# Shaping a minibinder against a RES domain protein

The surface this binder covers is made mostly of loops, with a few residues from strands and a helix. It mixes charged side chains with exposed aromatic rings and leucines, and it belongs to a RES domain-containing protein from Bacteroidota.

Target sequence: MLVYRIVHKRYADSLFASGLEGRWNSEGKKVLYTAESISLAYLETLAHRKGLGFNKDFKIMVIKIPSNAEIQTVESSELSKSWRDFRNYFDCQKIGNAWFDADEKLCLKVPSAVVPENWNVVINTFHKDFKKVKLIDVLDFEPDDRLEAIIKNQ

The binder has 71 residues and three helices, and starts as: RKIVRERIPPVIYRELMEFYIYLMEEKGIEDKEELFKEIKELLKELKGNPEEFTREVFNELAEDYKEYLKQ

Predicted structure:
Amino acid sequence: MLVYRIVHKRYADSLFASGLEGRWNSEGKKVLYTAESISLAYLETLAHRKGLGFNKDFKIMVIKIPSNAEIQTVESSELSKSWRDFRNYFDCQKIGNAWFDADEKLCLKVPSAVVPENWNVVINTFHKDFKKVKLIDVLDFEPDDRLEAIIKNQ
Amino acid sequence: RKIVRERIPPVIYRELMEFYIYLMEEKGIEDKEELFKEIKELLKELKGNPEEFTREVFNELAEDYKEYLKQ
């Protein structure tokens, strides 16, 4: 299974996880956030960076998850009505922390907060099978000029 | 201690903190002058204002890293 992550070029050659808190992890739990498609990764990064946009210093990581990876899936029906609210991660982190601490399944598959019909894949970097997750390519990121013009006008 | 985080957009500050952790843990860089220089260059590449990356902001990152380690 291929998943995608957009990062600054300075650490695009490493499956580095900072352990900073996110929607699905409390601080200290070193997970990698990925998207099911490059377009989803792009939309999520735009939403996160708002009007800051992108440049040639950003890269697309192409990450291969082994086909036999154990995946826990969170359906939207399991989530509170407000789970997408960026001001409160508590309910999502409860699920993600339980998954991470159990350390049984390599991946947590969750709805995107930006496009809930699409999937993010969160990877436990402490899992015994993390060594089978491979960075297989690093692509240049060249956004369409029309999209960049819209972002800069905000 | 001064609250210096307000001079840098929160999304940029998070990216600087992530890079601080990367330099310390992945690259093993612990020299404060080297860290300051590298992070100031990153702020420029993230389209931040490098003039706002003062020694006070850097010291805040270093303190936040110490709190991060307690996790």

Every gain, loss or lack of change described here is a computed estimate rather than a measurement, as is every structure. Each step applies one or two swaps to the template, the best design so far. Swaps always name binder residues.

## 1. Glu26Asn + Glu30Lys

What happens when Glu26Asn + Glu30Lys removes two negative charges? The design ranks about the same, and the template stays. In helix 1, Asn26 rests against the target's Phe16 as the glutamate does, which suggests this contact needs no charge. Position 30, in a loop, has no lasting contact with the target in either form.

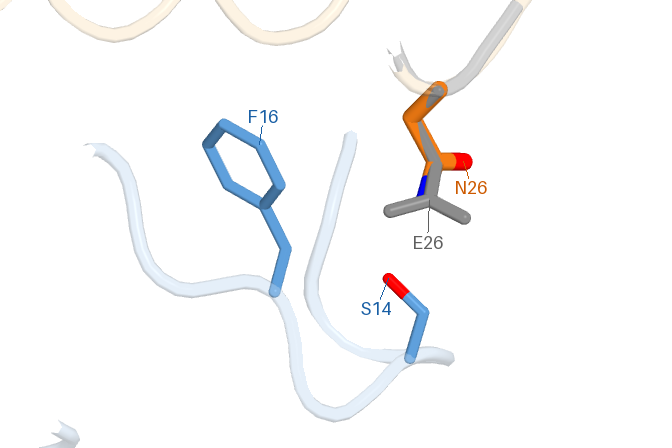
Glu26Asn, with the old side chain in gray, the new one in orange and the target's Ser14 and Phe16 in blue. In every panel, a dashed line is a polar contact in that particular model; only those that persist from model to model count as bonds in the text.

## 2. Glu26Trp + Leu46Asp

How does Glu26Trp + Leu46Asp fare? Predicted binding is essentially unchanged, so neither swap is kept. Trp26 covers the target's Ser14 as well as Phe16. In helix 2, Asp46 gives up the leucine's contact with the target's Phe58, and the binder's Val11 and Leu42 lose contacts too. A gain may be offsetting a loss, but the pair cannot show that.

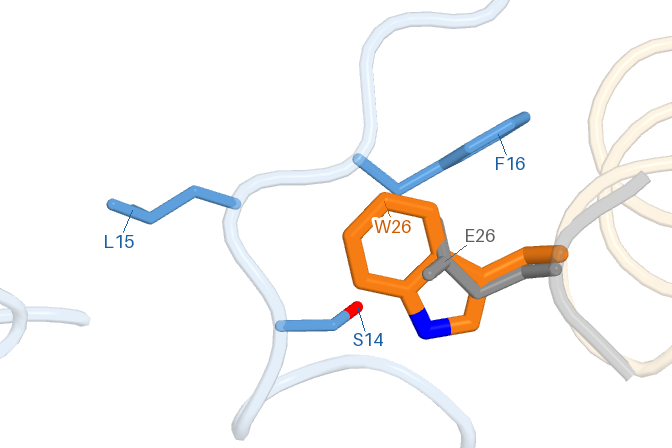
Glu26Trp beside the target's Ser14, Leu15 and Phe16.

## 3. Glu15Asp

Does shortening an acid in helix 1, with Glu15Asp, matter? It is predicted to strengthen binding, and this design becomes the template. Both acids form a salt bridge with the target's Arg49. Elsewhere, the binder's Pro9 gains a contact with the target's Leu52, its Glu45 no longer sits near the target's like-charged Asp57, and its Lys47 leaves the target's Asn55. The shorter bridge may let the binder settle differently.

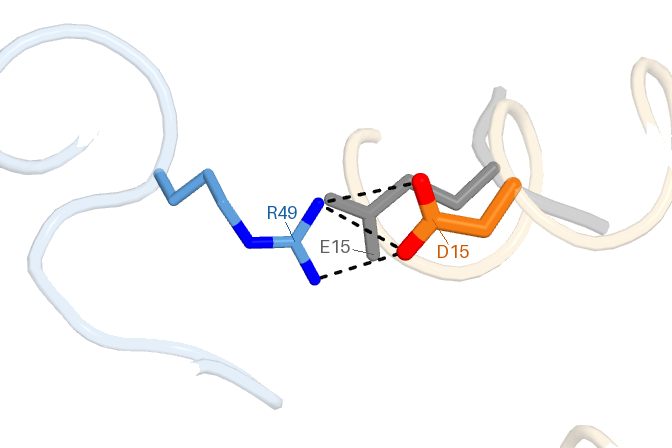
Glu15Asp with the target's Arg49.

## 4. Leu46Phe

What does an aromatic ring do in Leu46Phe? The design ranks worse and is set aside. Leu46 lies against the target's Gly53 and Phe58, whereas the new ring meets Gly53 and His8. The binder's Leu42 loses its own contact with that histidine, so the ring may be disturbing a neighbour's fit.

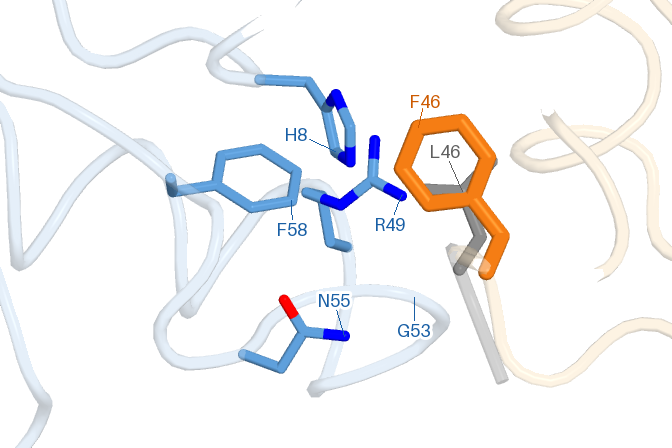
Leu46Phe among the target's His8, Arg49, Gly53, Asn55 and Phe58.

## 5. Glu26Lys + Leu46Val

What comes of Glu26Lys + Leu46Val, a charge reversal plus a smaller hydrophobic residue? This is expected to be a far weaker binder, and the template stands. Lys26 still meets the target's Phe16, but Val46 only grazes the target and misses its Phe58. The salt bridge from the binder's Glu38 to the target's Arg10 also disappears. Either swap, or both, could be responsible.

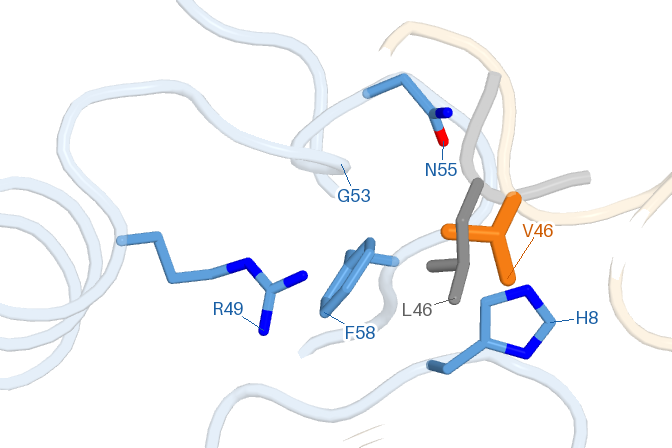
Leu46Val with the target's His8, Arg49, Gly53, Asn55 and Phe58.

## 6. Phe19Met + Gln71Val

Where does Phe19Met + Gln71Val leave the design? It ranks level with the template and is not adopted. Met19, in helix 1, keeps the ring's contacts with the target's Arg10 and Tyr11 and adds a backbone hydrogen bond to the latter. At the binder's tail, Val71 touches the target's Glu27 as glutamine does. With the same partners retained, little change is plausible.

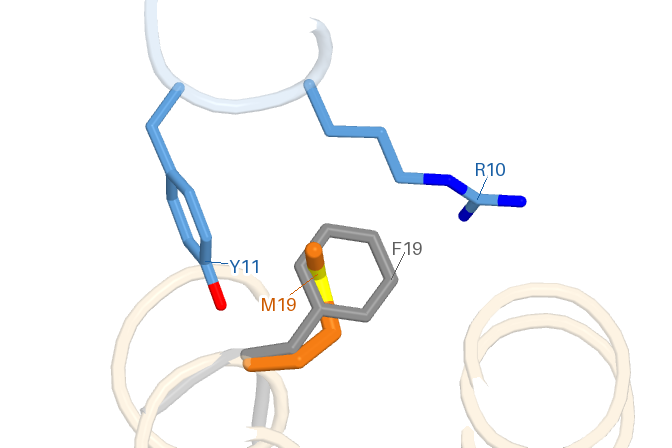
Phe19Met next to the target's Arg10 and Tyr11.

## 7. Leu46Ile

Leu46Ile only moves a branch in the side chain, so what follows? The swap is predicted to diminish binding, and leucine stays. Ile46 makes no persistent contact with the target, losing both Gly53 and Phe58 there. Shape may matter, although Asp46 also loses contact in step 2 without a net penalty, perhaps helped by its partner swap.

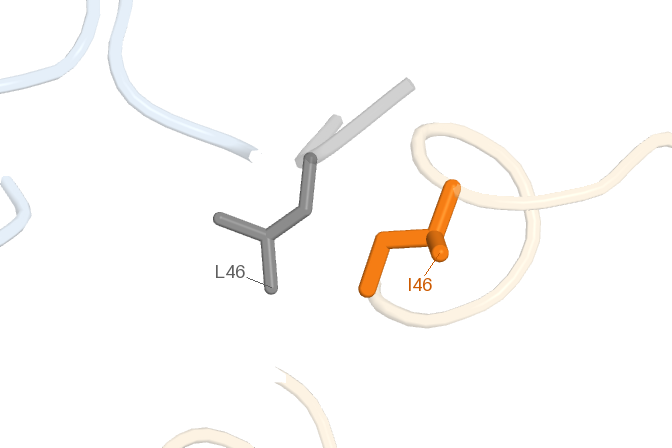
Leu46Ile, with the old binder laid onto the new pose and no target residue near enough to draw.

## 8. Phe19Tyr + Glu41Gly

What if Phe19Tyr + Glu41Gly adds a hydroxyl and removes a side chain? The design ranks better, and both swaps enter the template. Tyr19 still lies against the target's Arg10 and Tyr11 and now hydrogen-bonds to that arginine, which also gains a backbone hydrogen bond with the binder's Glu38. Position 41, in helix 2, only brushes the arginine before and after. The hydroxyl is a tempting explanation, but neither swap is tested alone.

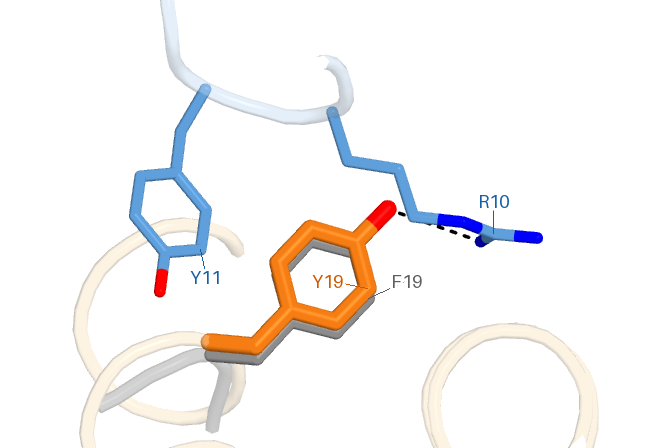
Phe19Tyr beside the target's Arg10 and Tyr11.

## 9. Phe58Val

How does Phe58Val, in the binder's own helix 3, turn out? It is predicted to weaken binding greatly and is dropped. Neither side chain has a steady contact with the target, and the small shifts elsewhere do not explain the result. The ring may support the binder's fold, holding the contact helices in place.

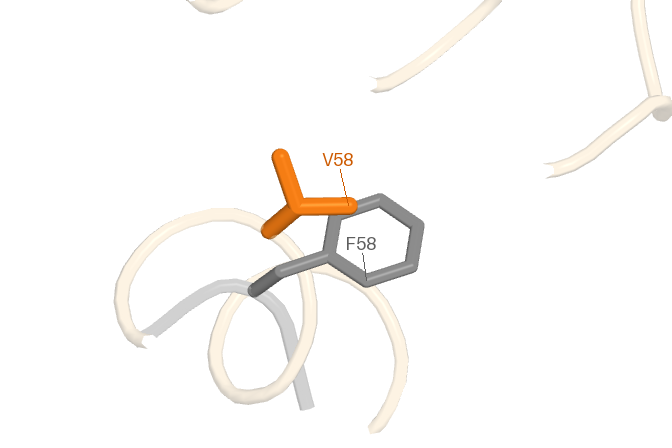
The binder's Phe58Val, with no target residue close enough to draw.

## 10. Glu45Asp

What does shortening an acid do in helix 2, with Glu45Asp? Predicted binding holds steady, and Glu45 remains. Either acid touches the target's His8, forms a salt bridge with its Arg10, makes a backbone hydrogen bond to its Asn55 and sits near its negative Asp57. This site appears to accept both lengths.

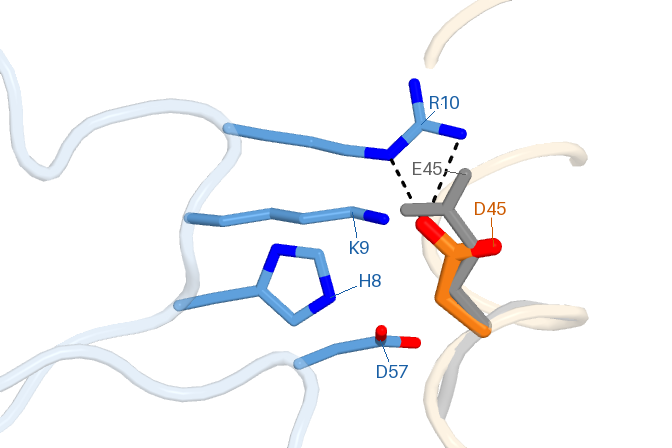
Glu45Asp among the target's His8, Lys9, Arg10 and Asp57.

## 11. Gln71His

Does Gln71His, at the end of the chain, make a difference? The ranking hardly moves, so the template is unchanged. Histidine leans on the target's Glu27 just as glutamine does, suggesting that this contact asks little of the side chain.

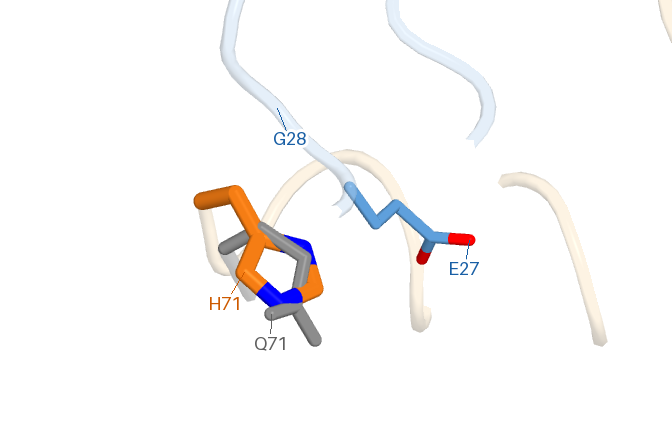
Gln71His near the target's Glu27 and Gly28.

## 12. Glu26Arg + Leu42Arg

How do two arginines, Glu26Arg + Leu42Arg, affect the design? It ranks far worse, and both are discarded. Leu42 nestles against the target's His8 and Arg10, whereas Arg42 loses the histidine and brings positive charge close to the target's Arg10 and Arg49. Arg26 keeps the target's Phe16 but loses the glutamate's hydrogen bond to its Ser14. Repulsion at position 42 is a likely contributor, though it is not isolated.

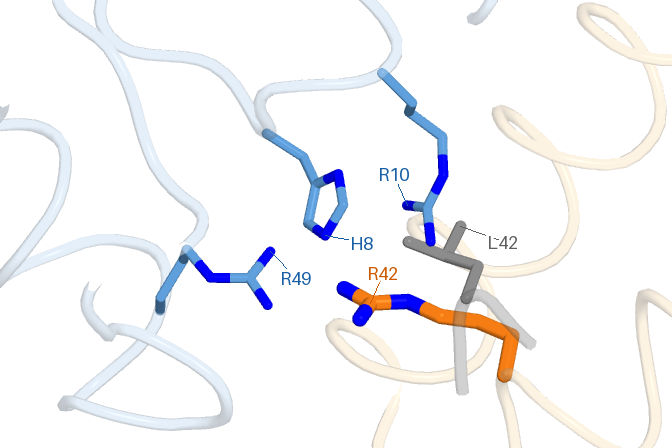
Leu42Arg with the target's His8, Arg10 and Arg49.

## 13. Glu45Pro

What is the effect of Glu45Pro? The result is expected to be a weaker binder and is not kept. Proline loses the glutamate's contacts with the target's His8, Arg10 and Asn55, and merely skims its Asp57. The binder's Leu46 also comes away from its partners. Proline lacks a backbone amide hydrogen, so it may distort helix 2 besides removing a salt bridge.

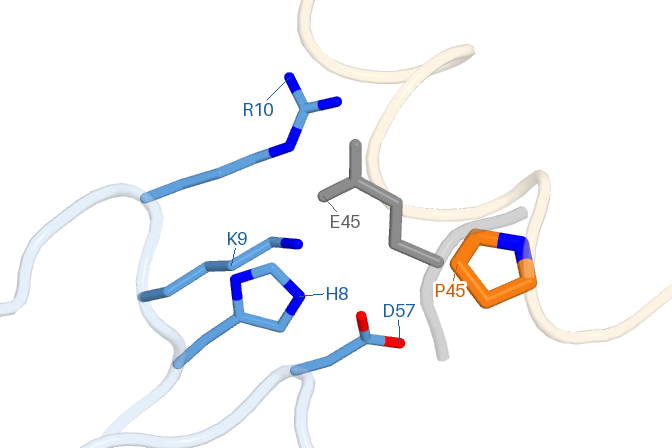
Glu45Pro beside the target's His8, Lys9, Arg10 and Asp57.

## 14. Tyr68Leu

What happens when Tyr68Leu takes a ring out of helix 3? The swap is predicted to boost binding and joins the template. Tyr68 hydrogen-bonds to the target's Lys30 and Ser18 backbone and touches its Gly19 and Glu27; leucine keeps only Glu27. Elsewhere, the target's Asp13 gains a hydrogen bond from the binder's Tyr22 and a salt bridge from the binder's Lys27. The local losses cannot explain the gain, but the smaller residue may let helix 1 sit more favorably.

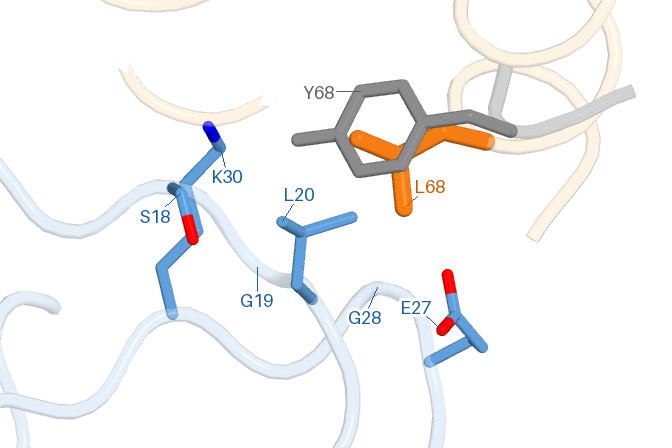
Tyr68Leu among the target's Ser18, Gly19, Leu20, Glu27, Gly28 and Lys30.

## 15. Arg14Met + Glu38Met

What if Arg14Met + Glu38Met replaces two charges with methionines? The design ranks worse, leaving the template as it is. Met14, in helix 1, still touches the target's Leu20 but lacks the arginine's hydrogen bond to the target's Glu21 backbone. Met38, in helix 2, loses both the salt bridge and the backbone hydrogen bond to the target's Arg10. Either loss could matter.

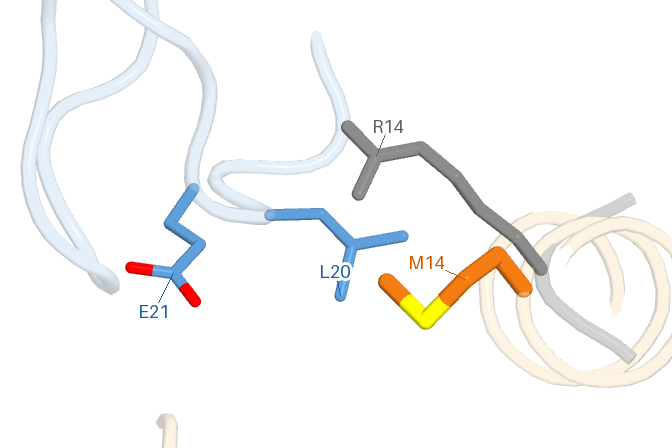
Arg14Met next to the target's Leu20 and Glu21.

## 16. Gln71His

How does Gln71His fare now that the template carries Leu68? Predicted binding is again about the same, and glutamine stays. Gln71 now reaches the target's Glu27 and Gly28, while histidine reaches only Glu27. The extra contact seems to count for little.

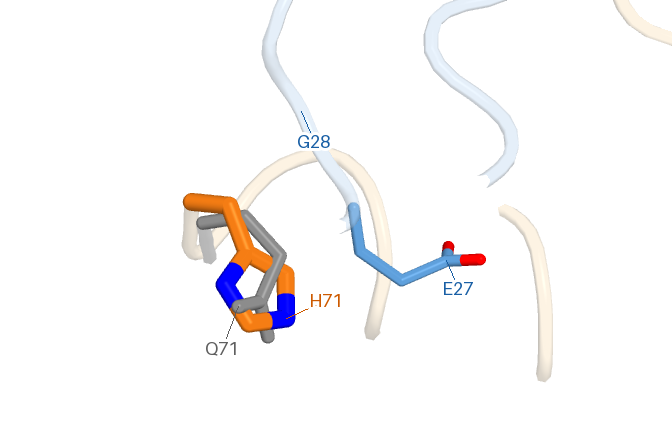
Gln71His alongside the target's Glu27 and Gly28.

## 17. Tyr22Trp

What does a larger ring in helix 1, Tyr22Trp, bring? The design ranks on a par with the template, which keeps tyrosine. Both rings lie against the target's Tyr11 and Phe16, but the hydrogen bond moves from its Asp13 to its Ser14. The binder's Glu26 loses its bond to that serine, and the binder's Lys27 its bridge to that aspartate. The preserved aromatic contacts may be what matters most.

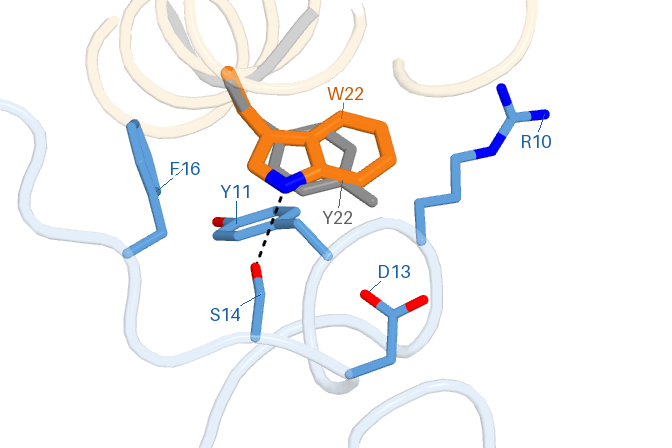
Tyr22Trp with the target's Arg10, Tyr11, Asp13, Ser14 and Phe16.

## The resulting design

The best design comes from step 14 and carries Glu15Asp + Phe19Tyr + Glu41Gly + Tyr68Leu. It ranks far better than the start, and its interface is predicted with confidence.

Final sequence: RKIVRERIPPVIYRDLMEYYIYLMEEKGIEDKEELFKEIKGLLKELKGNPEEFTREVFNELAEDYKELLKQ

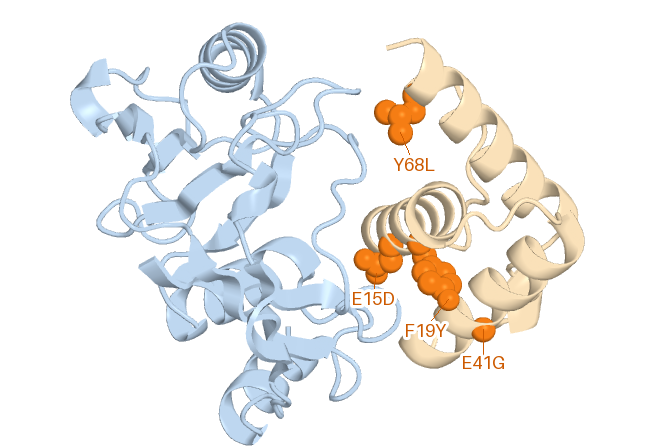
The final complex, with the target in pale blue, the binder in pale orange and side chains that differ from the start as orange spheres.

## What this target wants from a binder

Helix 1 carries much of the modelled interface. The binder's Val11 and Ile12, with nearby Pro9, cover the target's Leu52, and its Met17 and Ile21 cover the target's Leu20, although none of these is varied. At binder position 22, either tyrosine or tryptophan suits the target's Tyr11 and Phe16.

The predictions favor acids and hydrogen-bonding groups around the target's arginines. Facing Arg49, aspartate is preferred to glutamate at binder position 15. Around Arg10, the favored binder has Glu38, an acid of either length at 45, and Tyr19 together with Gly41.

They also favor keeping the binder's Leu42 and Leu46, and choosing leucine over tyrosine at 68, even at the cost of hydrogen bonds. Position 71 is tolerant.

The swaps to avoid, by these predictions, are proline at 45, phenylalanine or isoleucine at 46, and valine in place of the binder's Phe58, despite its lying outside the interface. Three pairs are also disfavored: arginines at 26 and 42, lysine at 26 with valine at 46, and methionines in place of the binder's Arg14 and Glu38.